# Designing a helical minibinder against an archaeal peroxiredoxin

The target was a thioredoxin-dependent peroxiredoxin from Archaea, a member of an enzyme family that reduces peroxides through a reactive cysteine.

Target sequence: MIREGDSVPKFEVKNQDGEKVVSEKIEDAVIYFYPKADTPGCTKEACSFRDNINRLEDKKLEVYGASTDSVEAQKKFAEKYNLNFDLLADQDGNVAGKFGVLQESGYAERTTFILRNGDIEKVFRKVDPEEHSDEVIRYLRMNRK

The site lay mostly on loops around the start of one target helix, and the binder was a 79-residue helical miniprotein.

Starting binder sequence: NKRINELIEAIIDARGMIVEVEEEGGDTSLYRESLEEKKEELEELLEELEETGELEEVDEDDLKPAKRVIALAEEILNQ

Co-folded model of the target and the binder:
């Protein structure tokens, strides 16, 4: 089980543009998992992160969304809602499995990891997609880093 | 298609809660009732679309997951 203080698991996966994303190049980031692209809650969560991207960048955090959707499905999702961050197409569930968030159903749990210097600083489990982006921002403001 | 995606998400979420609550030894009855209601609603919606000939108009990216989550719901409700 991945916990606060652990190093980020090693992974390699394609984003919605078919580009390789490797964990060794991710040092400071929000990685949030969602069950399925283009469903109402997942869409609200993605749009909220899109709308708050500048606030996260001010905290030196990149944003990655991840689900077991295909590259094509993630691309359609990103284009439909003008999403401005990487969507990881974890179709075989390998990334979700390494993070301990892959359900028996093959869908990812609603769990978010905040990474600093390649280590997991904070884990948000069972997130409410309608309020989660604000929850992350509030955490970052209270922790000043 | 919008209602289909709402029901897919609701089924995935409810199923996930059943698994988690069972692992903690909790009471799953409300989640199982919710899951059954959403599964039946999705089944009725798909049946209605088939009867009206509109099922072919449903995006395959919605139809395949809809059938999959119905099957997943049936599996856990029979346990």
């Amino acid at each position: 089980m991945i916990r606060e203080g652990d190093s980020v698991p090693k992974f390699e996966v394609k984003n919605q543009d078919g580009e390789k994303v490797v964990s060794e190049k991710i040092e400071d980031a929000v990685i949030y998992f969602y069950p399925k692209a283009d469903t109402p809650g997942c869409t609200k969560e993605a749009c909220s992160f899109r709308d708050n991207i500048n606030r996260l960048e001010d905290k030196k955090l990149e944003v990655y969304g991840a689900s077991t959707d295909s590259v094509e499905a993630q691309k359609k999702f990103a284009e439909k809602y003008n999403l401005n961050f990487d969507l990881l197409a974890d179709q075989d569930g390998n990334v979700a499995g390494k993070f301990g968030v892959l359900q028996e159903s093959g869908y990812a749990e609603r769990t978010t990891f905040i990474l600093r210097n390649g280590d997991i600083e904070k884990v948000f489990r069972k997130v409410d997609p309608e309020e989660h982006s604000d929850e992350v921002i509030r955490y970052l403001r209270m922790n000043r880093k | 298609n919008k209602r289909i995606n709402e029901l897919i998400e609701a089924i995935i979420d409810a199923r996930g809660m059943i698994v988690e609550v069972e692992e903690e030894g909790g009471d799953t009855s409300l989640y199982r009732e919710s899951l059954e209601e959403k599964k039946e609603e999705l089944e009725e919606l798909l049946e209605e679309l088939e009867e009206t000939g509109e099922l072919e108009e449903v995006d395959e990216d919605d139809l395949k997951p809809a059938k999959r989550v119905i099957a997943l719901a049936e599996e856990i409700l029979n346990q």

Binder helix 1 ran across the target's P35 to C42 segment and reached its R110 and K126. Helix 3 met the target's K36 and K76, and both helices touched the target loop carrying S105 and Y107.

All structures and outcomes here were computed predictions, with no experimental confirmation. Each variant was made from the best design so far, called the parent, and compared with it. Edits always refer to binder residues.

## Helix 1 and the target surface from K126 to P40

The first edit, E24K, reversed the charge of a helix 1 glutamate that formed a salt bridge with target K126. Taken on its own, it appeared binding-neutral in the prediction, and the parent stayed. The new lysine made no lasting contact with the target. This salt bridge therefore seemed dispensable, perhaps because binder E20 also paired with K126.

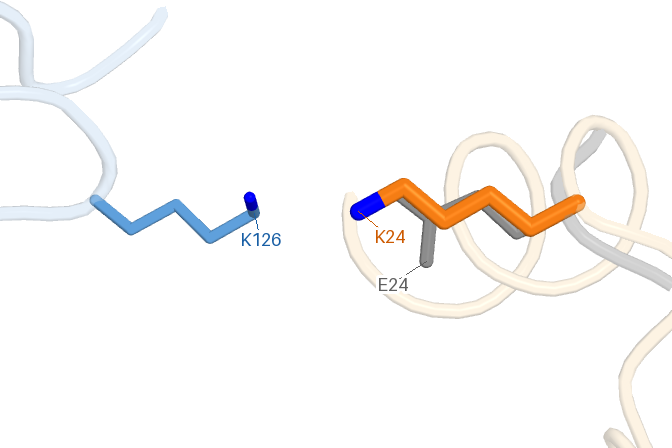
E24K is shown near target K126, with the old side chain gray, the new one orange and target residues blue. Here and below, any dashes link polar atoms that lie close in one sampled model; a bond that most other predictions lack is treated as absent in the text.

D13Q+R15Q changed two charged residues of helix 1. D13 had formed a salt bridge with target R110, and R15 had rested against target S105. Predicted binding was greatly weakened relative to the parent, and the pair was dropped. The variant could not be placed reliably on the target, so its contacts were unknown. Losing the charge opposite R110 was a plausible cause, but the effects of the two edits could not be separated.

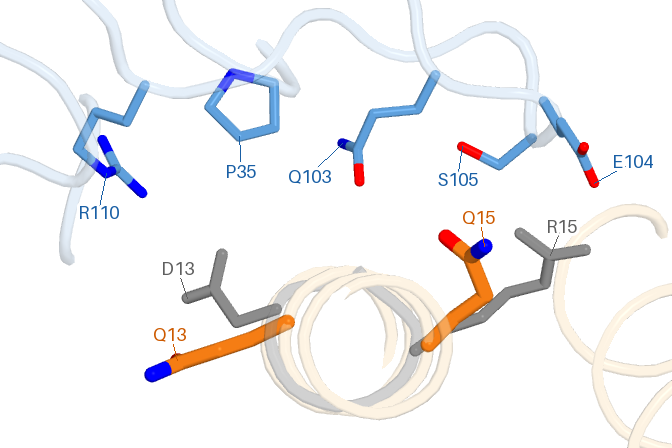
D13Q+R15Q is shown with target P35, Q103, E104, S105 and R110.

K2Y replaced a lysine near the start of helix 1 that had no stable target contact. The computed verdict was beneficial, and this variant became the parent. The tyrosine lay against target P40. Aromatic rings pack well on proline rings, so the gain probably came from covering more of this nonpolar surface.

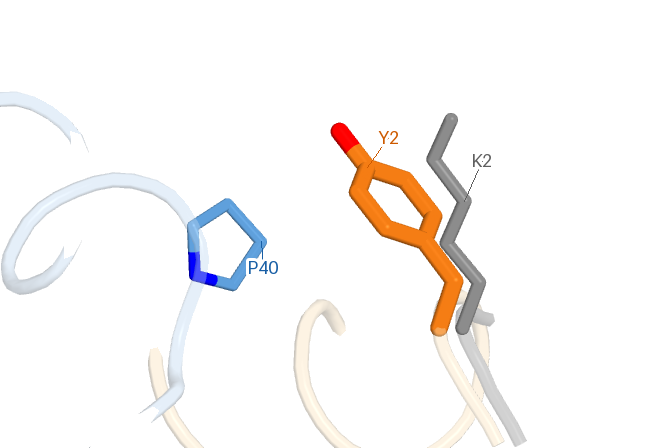
K2Y is shown with target P40.

R15H+S34F exchanged the helix 1 arginine that touched target S105, along with a helix 2 serine that had no regular partner on the target. By prediction, the pair likely made a tighter binder than the parent, and both edits were carried forward. H15 still touched S105, while F34 stayed out of the interface. Elsewhere, binder V19 came to rest on target E104, and binder E23 approached that same acidic residue. Binder E9 stopped packing against target G41, and binder I12 lost target P35. These mixed changes suggested a small shift in how helix 1 sat, but they did not clearly explain the gain, and neither edit could be credited alone.

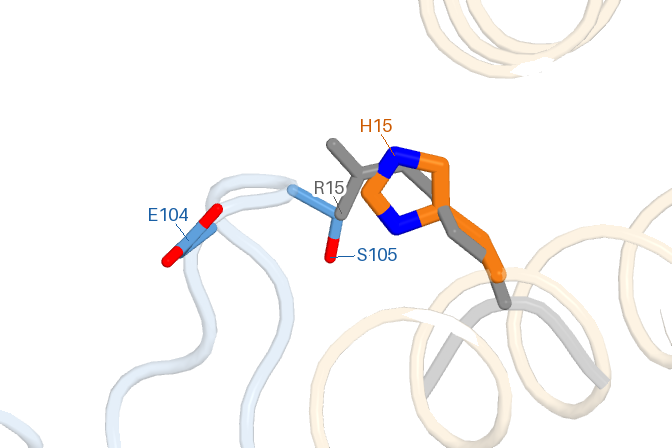
R15H is shown with target E104 and S105.

E9L put a nonpolar side chain at position 9 of helix 1. The glutamate had packed against target T39 and P40, hydrogen-bonded to T39 and the backbone of G41 and C42, and formed a salt bridge with R110. Modeling suggested that the binder lost much of its affinity, and the edit was discarded. Leucine touched target P35 and T39 but made none of the polar contacts. Binder N5 gained a hydrogen bond to the backbone of target D38, while binder E6 lost target P40 and binder D13 lost its bridge to R110. Backbone NH groups at the start of a helix form a natural seat for an anion, especially beside an arginine, and leucine probably left that seat unsatisfied.

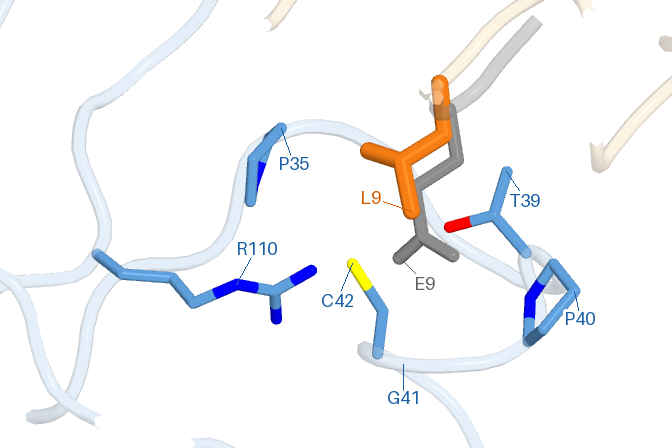
E9L is shown with target P35, T39, P40, G41, C42 and R110.

## Around the target's K36, R110 and K126

P65D replaced a helix 3 proline that leaned on target K36. Taken on its own, the edit appeared to favor binding in the model, and it entered the parent. The aspartate kept the packing and added a salt bridge to K36, and it both touched and hydrogen-bonded to target Y107. Binder D62 also paired with K36, binder N5 bonded to the backbone of target D38, and binder I12 regained target P35. The new carboxylate sat close to target D69, but the added interactions apparently outweighed that repulsion.

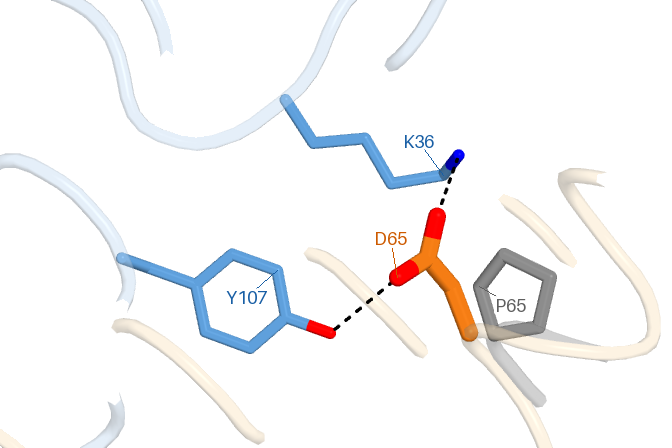
P65D is shown with target K36 and Y107.

M17E introduced an acid in helix 1, where the methionine had no persistent target contact. Predicted binding was unchanged relative to the parent, so the edit was not kept. The glutamate did form a salt bridge with target K126. An exposed ion pair often barely repays the cost of displacing water, and binder E20 already engaged this lysine, which may explain why the contact brought no benefit.

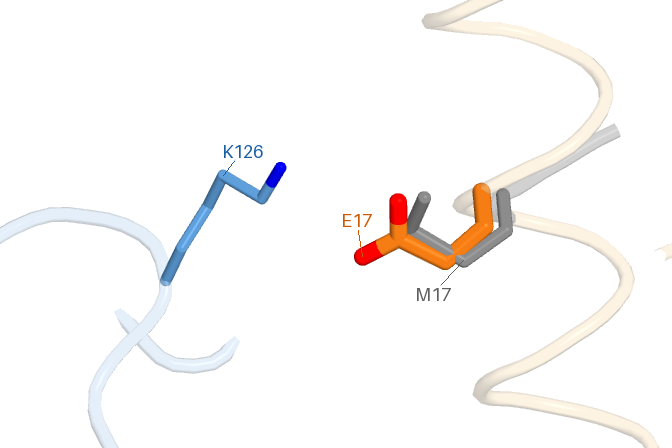
M17E is shown with target K126.

E9Q substituted an amide for the carboxylate that engaged target T39, P40, G41, C42 and R110. The computed verdict was detrimental, and the parent kept E9. Glutamine preserved the packing on T39 and P40 and the hydrogen bonds to T39 and the G41 backbone. It lost the bond to the C42 backbone and the salt bridge to R110, and binder D13 lost its own bridge to R110. Glutamine is nearly the same shape as glutamate, so the charge itself seemed to matter. The surviving hydrogen bonds may explain why the loss was milder than with leucine.

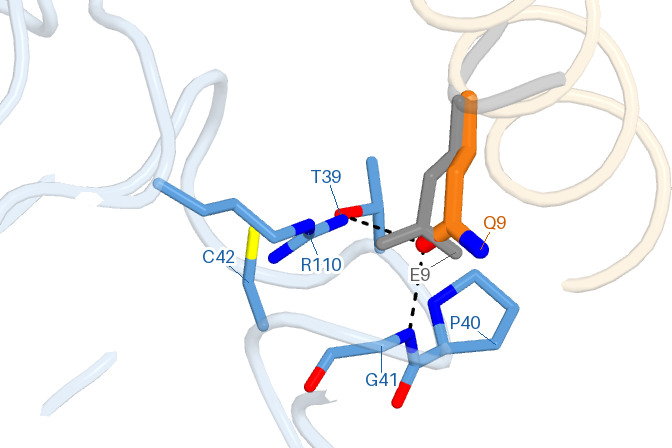
E9Q is shown with target T39, P40, G41, C42 and R110.

I8N+D59T changed two separate parts of the binder. In the parent, I8 of helix 1 packed against target K36, and loop residue D59 formed a salt bridge with target K76. The pair was predicted to make a far looser binder and was rejected. Neither new side chain held a target contact. Binder N5 also stopped packing on target D38, binder D62 lost its bridge to K36, and binder D65 was no longer close to target D69. The region around K36 seemed to have loosened, although either edit, or both, could have been responsible.

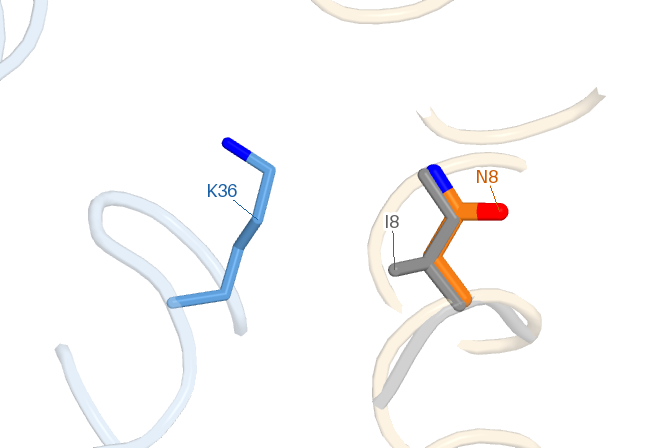
I8N is shown with target K36.

M17E+T28S combined the helix 1 acid with a smaller side chain in helix 2. Neither original residue had consistently touched the target. Modeling suggested that the binder retained its affinity, and the parent stood. E17 again bridged to target K126, while S28 found no partner, supporting the view that another ion pair at this lysine added little.

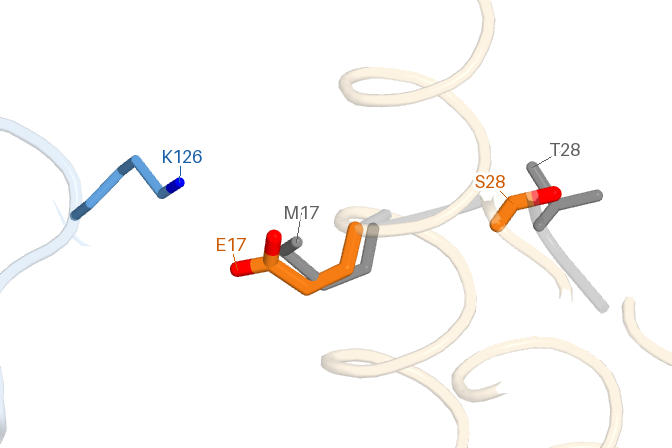
M17E+T28S is shown with target K126.

M17E+E22D paired the same edit with the shortening of a helix 1 glutamate, which, like M17, had no stable target contact. Taken together, the edits appeared binding-neutral in the prediction and were not adopted. This time E17 only grazed target K126, and D22 stayed clear of the target. The bridge from position 17 thus looked easy to make or break, with little consequence either way.

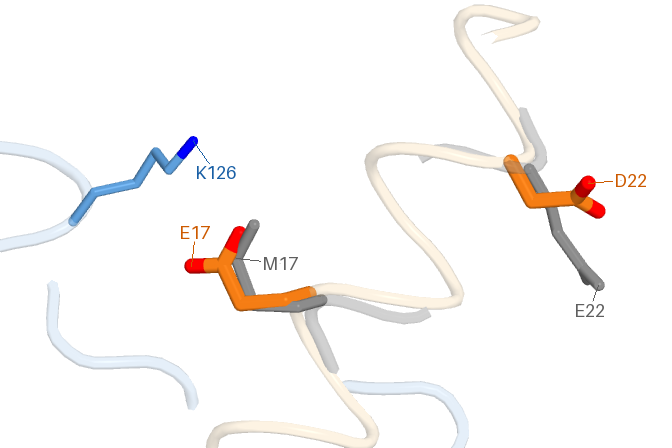
M17E+E22D is shown with target K126.

## The binder scaffold and the face toward target P35 and Y107

E56K reversed a charge in the binder loop between helices 2 and 3, where the glutamate had no lasting hold on the target. Computed binding was unchanged relative to the parent, which was retained. The lysine did not engage the target either, and was probably too distant for its charge to matter.

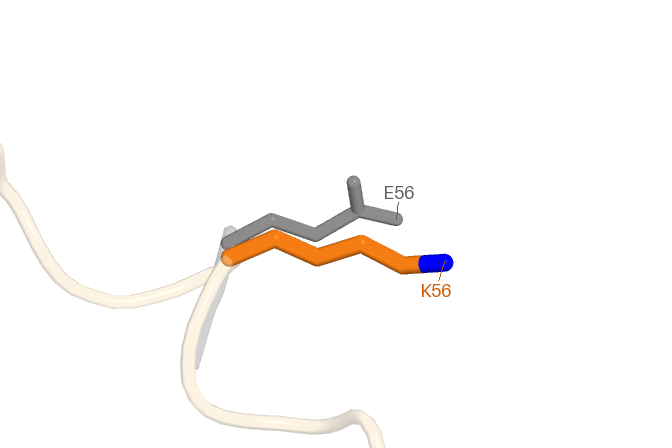
E56K is shown with no target residue close enough to be drawn.

I12T placed a smaller, more polar side chain in the middle of helix 1, where isoleucine packed against target P35 and Y107. The predicted effect was strongly detrimental, and I12 stayed. Threonine touched the same residues, so the contact partners alone did not explain the loss. It probably filled the space less completely and brought a hydroxyl group into a nonpolar patch. A contact can persist while its quality falls.

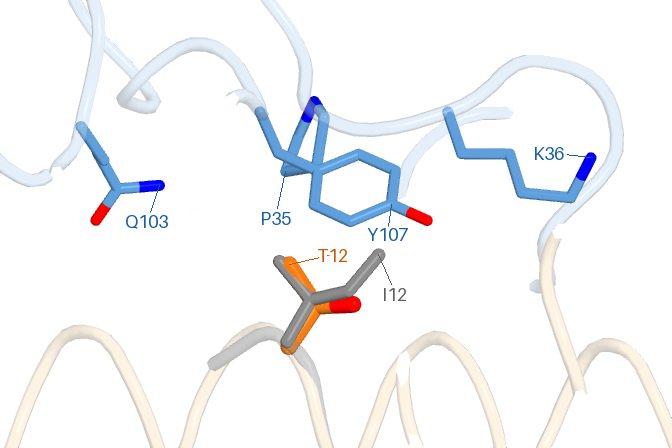
I12T is shown with target P35, K36, Q103 and Y107.

L30M exchanged one hydrophobic residue for another at a helix 2 position with no regular target contact. In the model, it likely made the binder neither tighter nor looser, and it was left out. Methionine also stayed off the target, and the helical fold presumably accommodated such a conservative change.

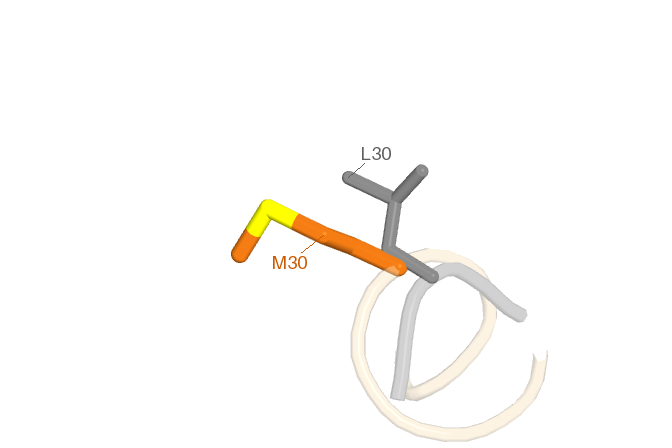
L30M is shown with no target residue within drawing distance.

I4V removed a methyl group from an early helix 1 residue that had no sustained contact with the target. Modeling suggested that the binder kept its affinity, and the parent was unchanged. Valine made no target contact either. The contrast with I12T suggested that the cost of trimming an isoleucine depended on where it pointed, although valine also preserved the nonpolar character.

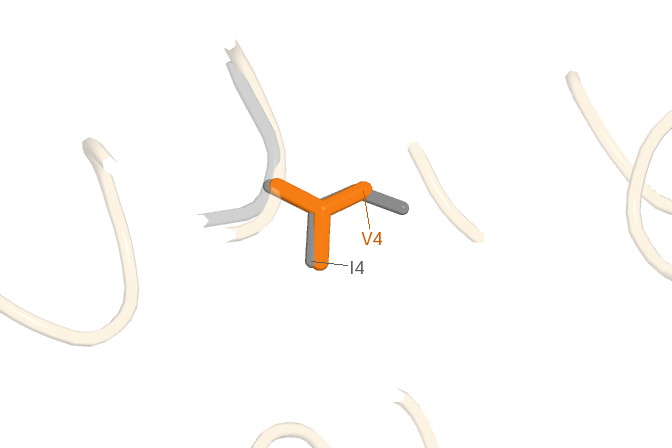
I4V is shown without target residues, as none was close enough to draw.

E51K reversed the charge of a helix 2 glutamate that lacked a stable target partner. Taken on its own, it appeared neutral for predicted binding and was not carried forward. The lysine likewise found no partner. As with E56K, a surface charge away from the site seemed to count for little.

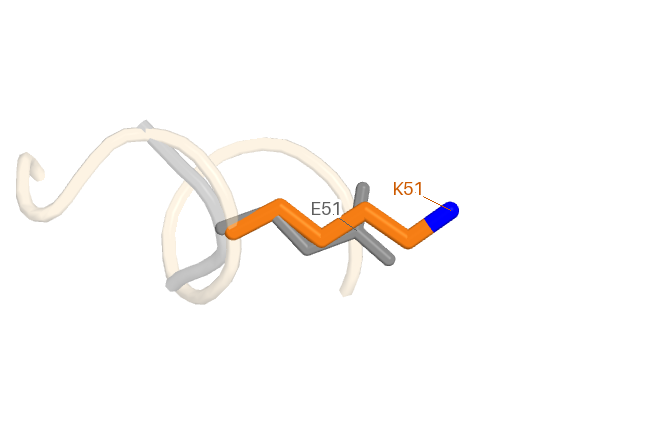
E51K is shown with no target residue near enough to appear.

## Helix 1 opposite target C42 and K126

E9K put a positive charge in place of the glutamate that met target T39, P40, the G41 and C42 backbone, and R110. Predicted binding was greatly weakened relative to the parent, and the edit was rejected. No trustworthy bound arrangement emerged, so new contacts could not be assigned. Lysine cannot accept hydrogen bonds from backbone NH groups through its side chain, and it would be expected to repel R110. Together with leucine and glutamine, it pointed to a need for a carboxylate here.

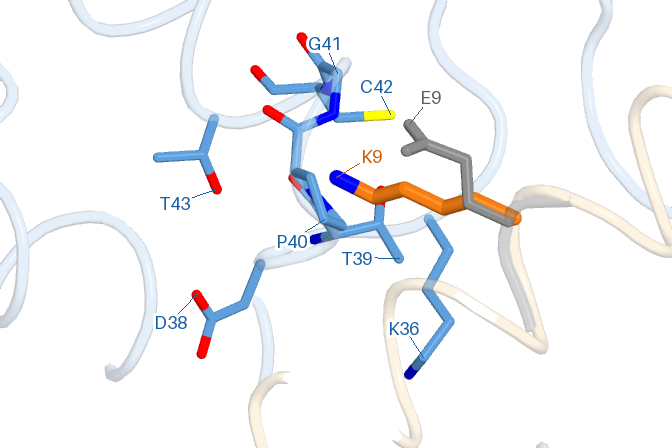
E9K is shown laid onto the parent's pose, with target K36, D38, T39, P40, G41, C42 and T43.

M17E+L30M joined edits in helices 1 and 2, at positions where the parent had no persistent target contact. The computed verdict was inconsequential, and the parent remained. E17 merely brushed target K126, and M30 stayed outside the interface. Each edit had been neutral alone, and there was no sign that they cooperated.

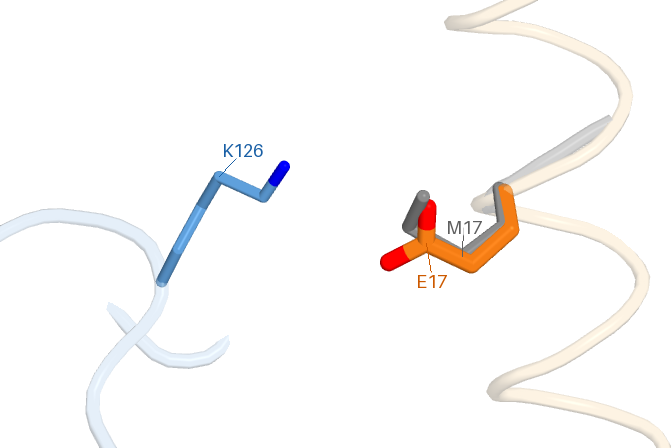
M17E is shown with target K126.

## The whole interface

The best design carried K2Y+R15H+S34F+P65D. It was predicted to bind far better than the starting design, and its interface was modeled with confidence.

Final binder sequence: NYRINELIEAIIDAHGMIVEVEEEGGDTSLYREFLEEKKEELEELLEELEETGELEEVDEDDLKDAKRVIALAEEILNQ

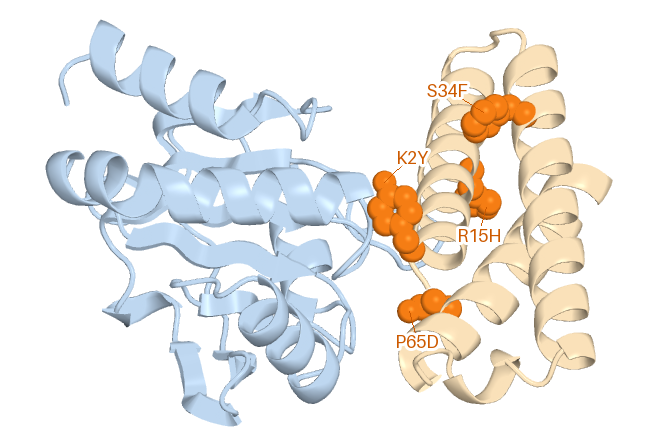
The final complex is shown with the target pale blue, the binder pale orange and the side chains of K2Y+R15H+S34F+P65D as orange spheres.

The predictions favored a binder anchored by a glutamate at position 9, which met target T39, the G41 and C42 backbone, and R110. One turn along the helix, they favored a bulky nonpolar side chain, isoleucine, at position 12 against target P35 and Y107. Around this center, the preferred residues were an aromatic tyrosine at position 2 on target P40 and an aspartate at position 65 reaching target K36 and Y107.

Other preferences rested on paired edits and were less certain for any one position. They supported keeping nonpolar I8 against target K36, acidic D13 opposite target R110 and acidic D59 opposite target K76, and carrying H15 together with F34.

The predictions argued against neutralizing or reversing the charge at binder position 9, and against a small polar residue at position 12. They were indifferent to the extra salt bridges to target K126 from positions 17 and 24, and to the conservative swaps and charge reversals tried away from the site. What they favored overall was close nonpolar packing on the target's P35, P40 and Y107, with carboxylates placed at its R110 and K36.